A phenylalanine on one of the target's helices sat at the centre of this site, with other hydrophobic side chains beside it and several arginines around the rim. The target was a DUF3562 domain-containing protein from Nocardiaceae, possibly just one domain of it, and the binder was an antibody Fv. All structures and binding outcomes here were predicted by computer, and none was measured.

Target sequence: MTTTNESEHLAAVQDRLTAALPGVSRHDIEQTVAAEYARFEGRSVRDFVPLFVERNAREALRSVAPH

Starting Fv: VH: QVQLVQSGAEVKKPGSSVKVSCKASGGIFSLITFSWVRQAPGQGLEWMGWIVAINDKTNYAQKFQGRVIITADESSNTAYMELNSLKSEDTAVYYCAKMYPFLSDDGTPGLDAALDIWGQGTMVTVSS VL: DIVLTQTPLSLPVSLGDQASISCRSSQSLLDSDGNSHPHWYLQKPGQSPKLLIYKTSNRASGVPDRFSGSGSGTDFTLKISRVEAEDLGVYFCSQADLGVRLTFGAGTKLELK

Folding the sequences together gives this model.
């Protein structure tokens, strides 16, 4: 439908990751989400994009979470 | 480990509607894609549609387009499938299942999926 | 839609037999990487289907190693090296393609002679 709707879902992803990973900076979360989101640039089927972004970002940030 | 528990059996008259629920536990609800599959007595599996919980995007099998409505409610951790204008051939067990979408092996998003967790099924009988 | 044709539709066996079930697709199931993506489910009598094999050859969690899957393109096979009583039921192959629309084969009933 619109890129605005996708942006709202990605903002919710960032908020959930911030809450779930308190030892990870918001900046690192935003950069990781942006990198994962960029992987879907140009794709026509976008129904799963926020799901993949959150799933992939959770995995990527788990390995860098401070002790 | 996600678990899916469905509402109980229903007996319906032709022309009415049914709404089956599927309650999820043990996972992150927004990361679940709910797929609905039915099985008429003695028959195979028939995919009806899915909903992506994170963004409410849906896809319906052409056979059911216009008769099926699939929804997800994060506040209750429950997905629903509503089938309208019931006919006797709609008599079946209705399953919800968790759909796991795969990325392709080269890291680009492939579009493939499997149904890795299934609910117990809900028998819907349509008779006059 | 892609049609999946399973053979045989009924497979009578004795316990301990090797069993082989075929799934043939009407179109190639290769993705952009050249990999095929059929999935297999087992529905035991009176139960929900359960995922058995995903992406041609990967066993789902808890699936014994007597189950194996193989194939490429349009021709896929599920094998059971030694059938046990708990393996009886109906086996379905499936695929998801083009907008993640699912289709299933008609099923193969594995049953005792």

Numbering is sequential along each chain and follows no antibody scheme. Binder residues carry VH or VL, and residues without a prefix are the target's.

In the starting model, that phenylalanine, F48, was surrounded by VH T33, VH W50, VH V52, VH M99, VH P101 and VL V100. CDR-H2 also covered H9, D47, P50 and L51, while CDR-H1 lay against E54 and R58. CDR-H3 stretched from F52 and R55 across to R39, F40, R43 and V45. Each variant was built on the best design so far, the template, and compared with it.

With VH V52->Y and VH P109->G, predicted affinity fell far below the template's. The valine in CDR-H2 had packed against F48, and the proline in CDR-H3 against F40 and R43. The variant could not be placed reliably on the target. A tyrosine may have crowded F48, or a glycine may have loosened the loop, but the two effects could not be separated.

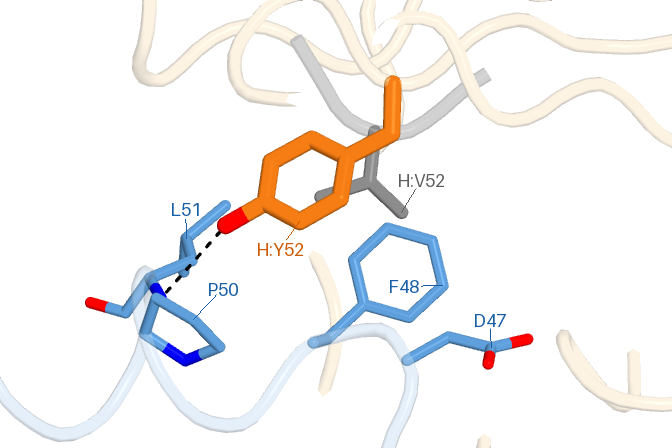
VH V52->Y is shown near D47, F48, P50 and L51, with the old side chain gray, the new one orange and target residues blue. Here and below, any dashes link polar atoms that lie close in one sampled model; the discussion ignores those that don't recur across predictions.

VH L31->F seemed, in the model, to hurt binding badly. This CDR-H1 leucine had rested against E54, and no dependable binding mode emerged with phenylalanine. A rigid, uncharged ring was perhaps a poor match for an edge lined by E54 and R58.

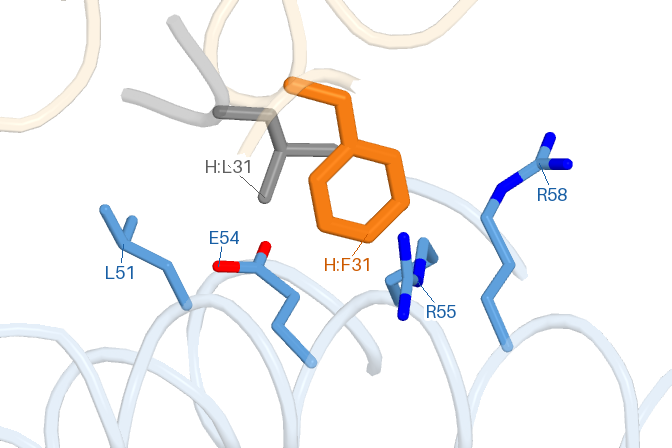
VH L31->F is shown with target L51, E54, R55 and R58.

For the VH P101->G variant, computed affinity declined steeply. The proline had lain against both F48 and F52 while its backbone hydrogen-bonded to R55, and the glycine variant's position on the target was uncertain. Glycine can make the same backbone bond in principle, so the likelier costs were lost hydrophobic surface and a more flexible CDR-H3.

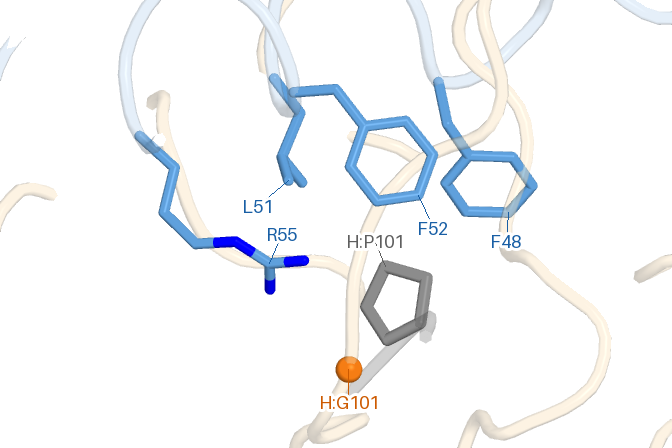
VH P101->G is overlaid on the template's pose, with target F48, L51, F52 and R55.

Together, VH F102->E, VH L103->Y and VH G110->P were predicted to be very unfavorable for binding. Of these CDR-H3 residues only the leucine had packed substantially, on F40 and F52. The phenylalanine had grazed F52, and the glycine R43 and F52. There was no trustworthy new complex to inspect, and the added charge, the larger ring or the constrained backbone could each have been responsible.

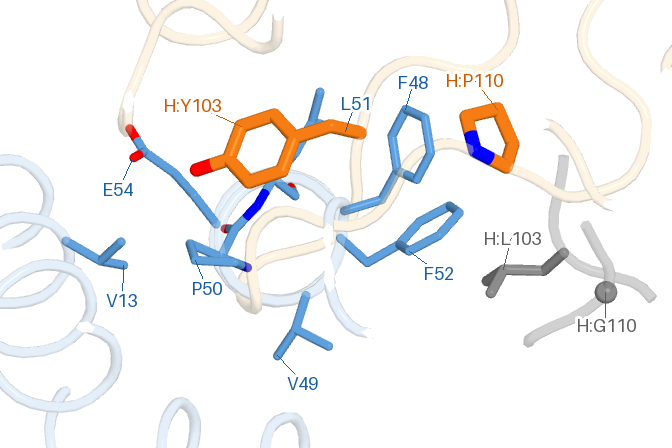
VH L103->Y and VH G110->P are overlaid on the template's pose, with target residues including F48, L51 and F52.

Following VH P109->M and VL V100->L, predicted affinity stayed about level with the template's. Where the proline had met F40 and R43, methionine reached F40, V45, F48 and F52, and neighbouring VH T108 gained a hydrogen bond to R43. The CDR-L3 leucine packed on F48 as the valine had. The wider contact brought no clear benefit, possibly because ordering a flexible methionine has its own cost, and neither mutation was kept.

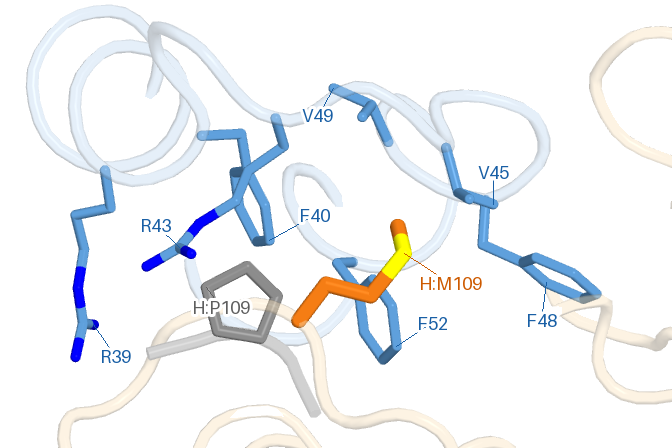
VH P109->M is shown with target residues including F40, R43, V45, F48 and F52.

VH L103->I appeared to do great harm to modelled binding. Leucine had fitted against F40 and F52, whereas its isomer gave no convincing complex. Moving the branch point next to the backbone changes both the side chain's shape and the loop conformations it favors, which may have mattered more here than being hydrophobic.

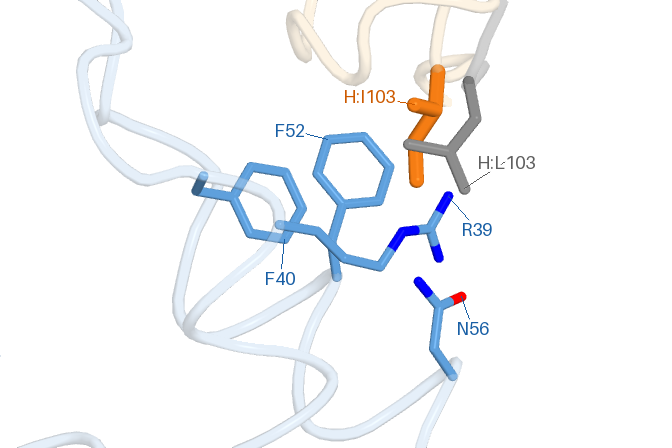
VH L103->I is shown with target R39, F40, F52 and N56.

The VH T33->N variant declined sharply in predicted affinity. The threonine had been CDR-H1's contribution to the wall around F48, and the variant's contacts could not be established. Asparagine trades a methyl group and a hydroxyl for a longer, polar amide, which was plausibly hard to accommodate beside the ring.

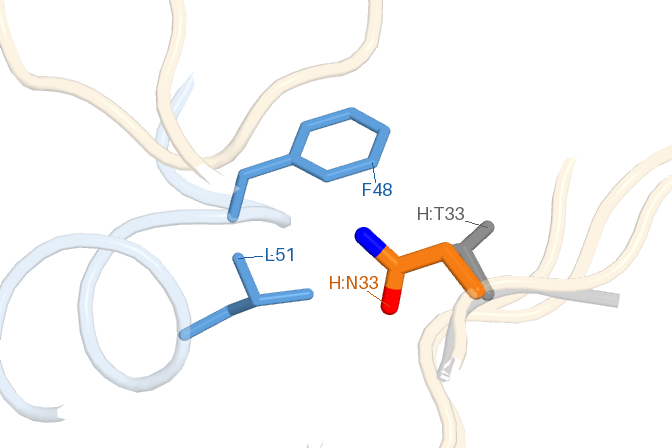
VH T33->N is overlaid on the template's pose, with target F48 and L51.

Pairing VH N55->P with VH L111->T was strongly unfavorable for computed binding. The asparagine had packed on H9 and hydrogen-bonded to the backbone of D47, and the leucine had covered V45 in a target loop. Proline cannot donate a hydrogen bond and threonine has less hydrophobic reach, so either could have contributed, although the model offered no reliable geometry to check.

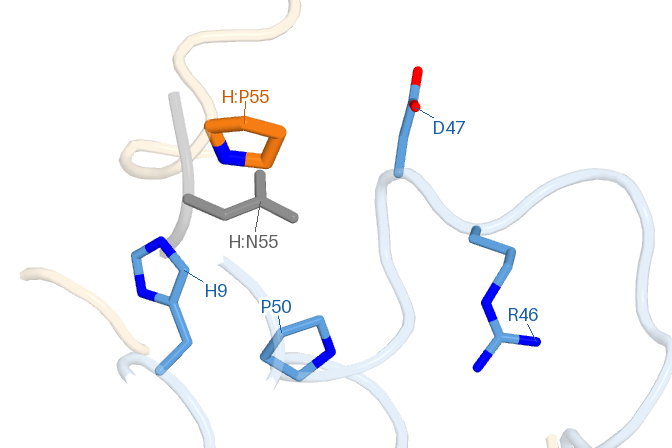
VH N55->P is shown with target H9, R46, D47 and P50.

After VH S30->G, expected affinity dropped far below that of the template. The serine had only brushed R16 and E54, yet the glycine variant found no well-defined placement. The contacts did not explain so large a loss, though extra freedom in the CDR-H1 backbone was one possibility.

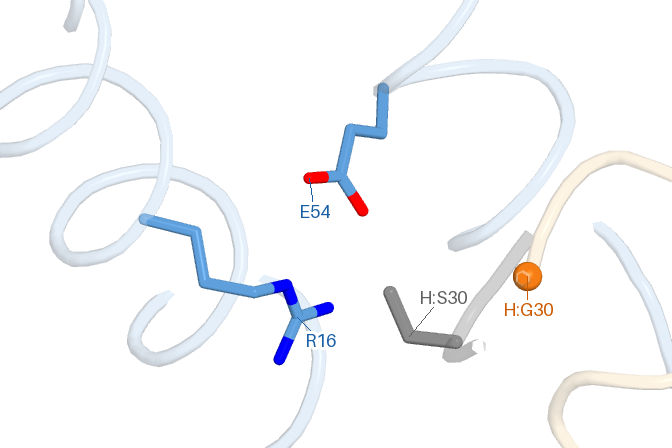
VH S30->G is shown with target R16 and E54.

The combination of VH N55->F, VH Y100->F and VH L103->G looked very damaging to predicted binding. It removed the amide beside H9 and D47, the hydroxyl of the tyrosine lying on R55, and the whole side chain that had met F40 and F52. The resulting complex was too uncertain to apportion the loss, and the starting Fv remained the template.

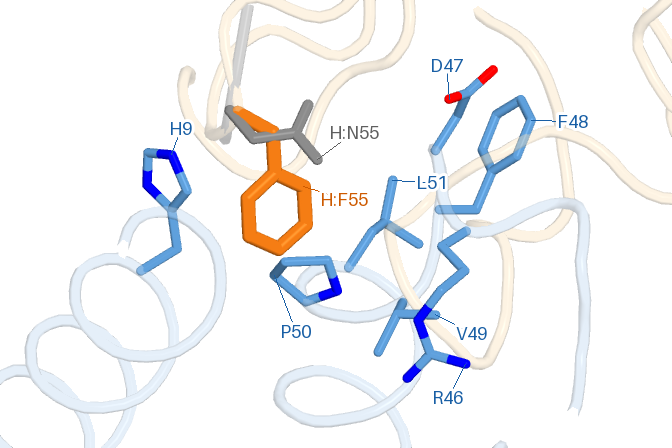
VH N55->F is overlaid on the template's pose, with target residues including H9, D47, F48 and P50.

For the VH P101->V variant, predicted affinity improved. Valine preserved the packing on F48 and F52 and the backbone hydrogen bond to R55. Around it, VH L111 gained contact with F52, while VH T33 came away from F48 and VH P109 from F40. My reading was that valine supplied a similarly compact hydrophobic group without the proline ring's constraint, letting CDR-H3 settle differently. This variant became the template.

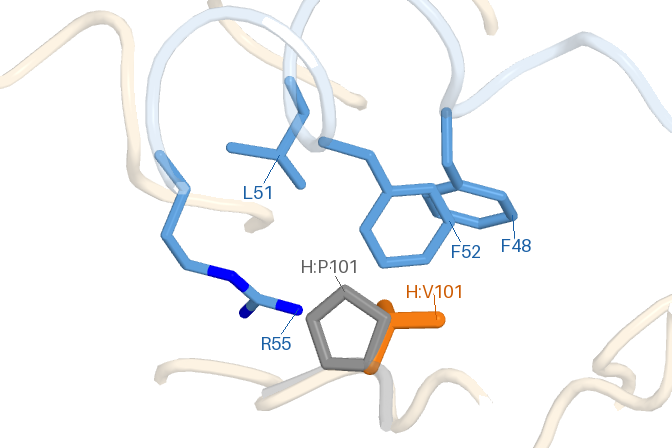
VH P101->V is shown with target F48, L51, F52 and R55.

Introducing VH S30->H, VH L31->E and VH F102->Y was favorable for modelled binding. Histidine packed against and hydrogen-bonded to both R16 and E54, which serine had scarcely reached. Glutamate gave up the leucine's packing on L51 and E54 for a salt bridge with R58, although this put it close to the like charge of E54, and VH I28 lost its contact with R58. The tyrosine only skimmed F52, like the phenylalanine before it. The new polar contacts in CDR-H1 seemed the likeliest source of the gain, but no mutation was tested alone. All three were carried forward.

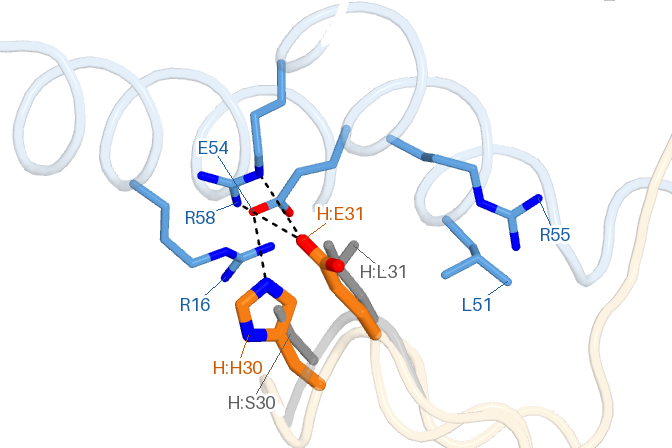
VH L31->E and VH S30->H are shown with target R16, L51, E54, R55 and R58.

Relative to this template, computed affinity decreased greatly with VH W50->G, VH N55->H and VH L103->W. Glycine kept none of the tryptophan's steady packing on D47 and F48, and VH M99 also left F48. Histidine retained the asparagine's contacts and added P50. The new CDR-H3 tryptophan lay on F40 and R43, where the leucine had by now been making only light contact. VH T33 returned to F48, VH K57 exchanged packing on D47 for a salt bridge, and VH N59 hydrogen-bonded to the same aspartate. I suspected that uncovering F48 outweighed these additions, though the variant could not prove it.

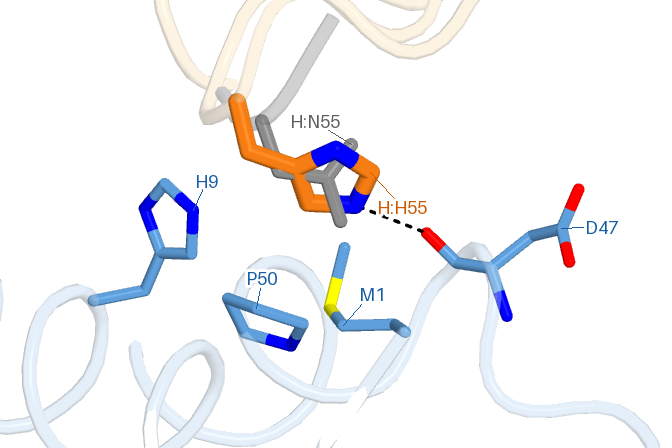
VH N55->H is shown with target M1, H9, D47 and P50.

VH W50->M with VH L103->Y seemed to weaken predicted binding severely. Methionine hardly reached D47 and F48, which the broad indole had covered, and VH M99 again lost F48 as VH T33 regained it. The tyrosine packed on F40, R43 and F52 more fully than leucine had, while VH P109 lost R43. Both variants lacking VH W50 thus pointed to its importance, but both also put an aromatic ring at VH 103, so the cause stayed ambiguous.

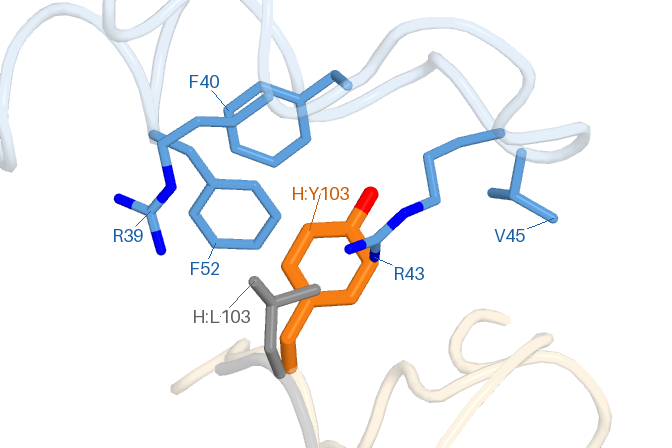
VH L103->Y is shown with target R39, F40, R43, V45 and F52.

In the variant carrying VH V101->I, VH L111->R and VL L98->N, modelled affinity declined heavily. Isoleucine still met F48 and F52, but the backbone hydrogen bond to R55 was gone. Arginine made no lasting contact where leucine had covered V45, F48 and F52, and VL 98 remained at the fringe of V45. New packing by VH T108 on R43 and VH P109 on F40 and F52 evidently did not compensate. A positive charge probably suited neither the hydrophobic patch nor its arginine rim, although the lost hydrogen bond may also have counted.

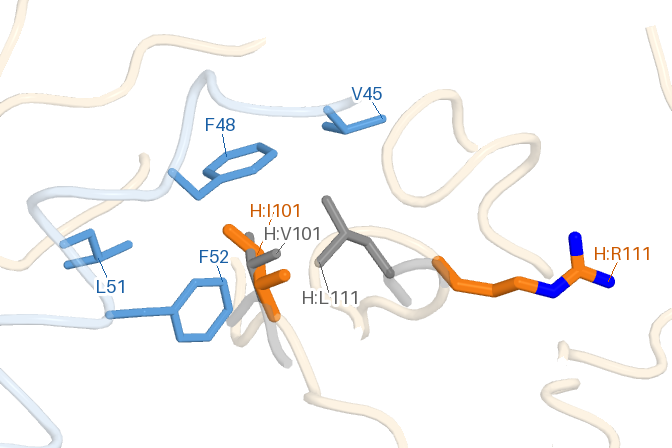
VH V101->I and VH L111->R are shown with target V45, F48, L51 and F52.

On its own, VH V101->L was highly unfavorable for predicted binding. Leucine kept the valine's contacts with F48, F52 and R55 and even added L51, but VH M99 lost F48 and VH L111 lost V45. The larger side chain appeared to make room for itself at its neighbours' expense. Taken with glycine, proline and isoleucine, it suggested a narrow size window at this position, with valine fitting best.

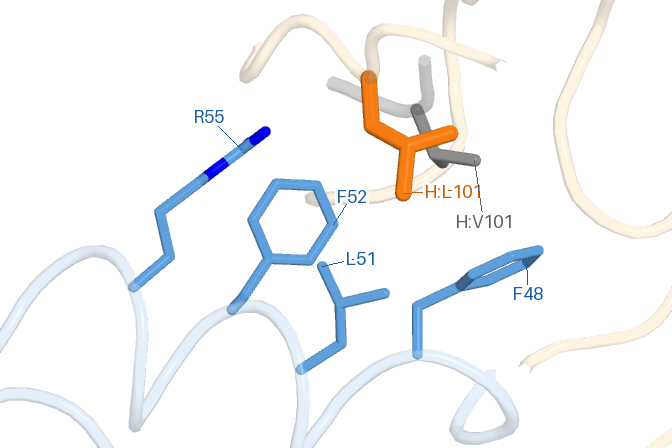
VH V101->L is shown with target F48, L51, F52 and R55.

With VH L103->E and VL L98->E, predicted affinity rose above the template's. The VH leucine had only loosely approached R39, F40, R43 and F52. Its replacement formed salt bridges with R39 and R43, hydrogen-bonded to N56 and packed against F40 and F52. Glutamate can serve such a mixed surface well, offering methylenes to the rings and a carboxylate to the arginines. The VL glutamate, like the leucine before it, only grazed V45. The contacts therefore pointed toward VH E103, although a longer-range electrostatic contribution from VL E98 could not be excluded. Both mutations were kept.

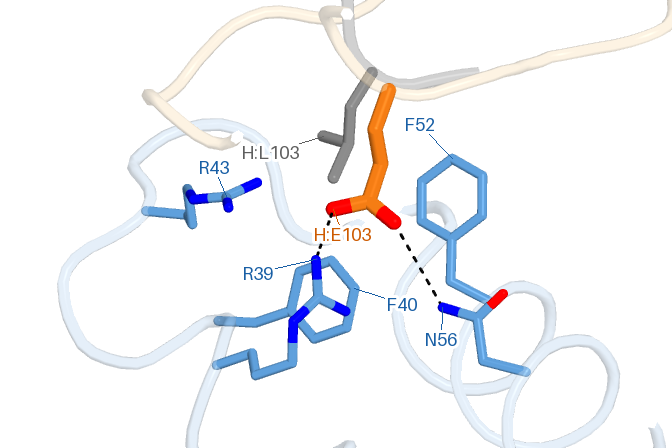
VH L103->E is shown with target R39, F40, R43, F52 and N56.

That variant was the best design overall, with a confidently modelled interface and far better predicted binding than the starting Fv. It carried VH S30->H, VH L31->E, VH P101->V, VH F102->Y, VH L103->E and VL L98->E.

Final Fv: VH: QVQLVQSGAEVKKPGSSVKVSCKASGGIFHEITFSWVRQAPGQGLEWMGWIVAINDKTNYAQKFQGRVIITADESSNTAYMELNSLKSEDTAVYYCAKMYVYESDDGTPGLDAALDIWGQGTMVTVSS VL: DIVLTQTPLSLPVSLGDQASISCRSSQSLLDSDGNSHPHWYLQKPGQSPKLLIYKTSNRASGVPDRFSGSGSGTDFTLKISRVEAEDLGVYFCSQADEGVRLTFGAGTKLELK

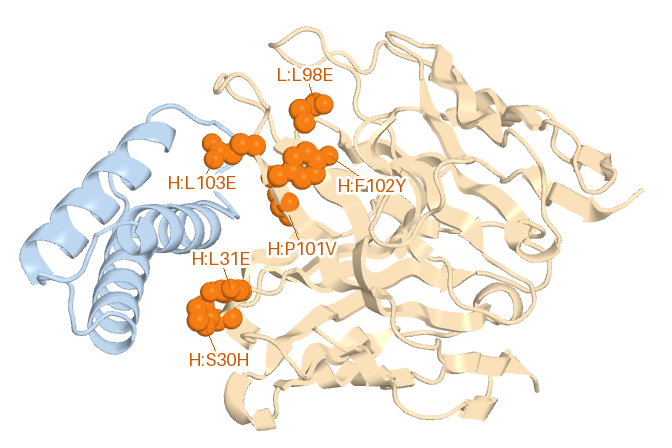
The whole final complex is shown with the target pale blue, the binder pale orange and the side chains that differ from the start as orange spheres.

What the predictions favored against this target was a closely fitted hydrophobic centre with polar partners around it. VH W50, VH V52, VH M99 and VL V100 enclosed F48. A compact valine at VH 101 spanned F48 and F52 with its backbone bonded to R55, and a leucine at VH 111 covered both rings and V45. Alongside them, VH I54 lay on P50 and L51, VH N55 bonded to the D47 backbone, and VH Y100 rested on R55. At the rim, the favored designs had glutamate at VH 103 for R39 and R43, glutamate at VH 31 for R58, and histidine at VH 30 for R16 and E54, though each arrived in company with other mutations.

The predictions disfavored glycine at VH 30 or VH 101, leucine at VH 101, phenylalanine at VH 31, asparagine at VH 33 and isoleucine at VH 103. Less directly, combined mutations argued against replacing VH W50, putting an aromatic ring at VH 103 or making VH 111 polar. Extra contacts alone were a poor guide, and modelled binding was best when the packing around F48 and F52 stayed snug and the surrounding arginines were met by acidic or hydrogen-bonding side chains.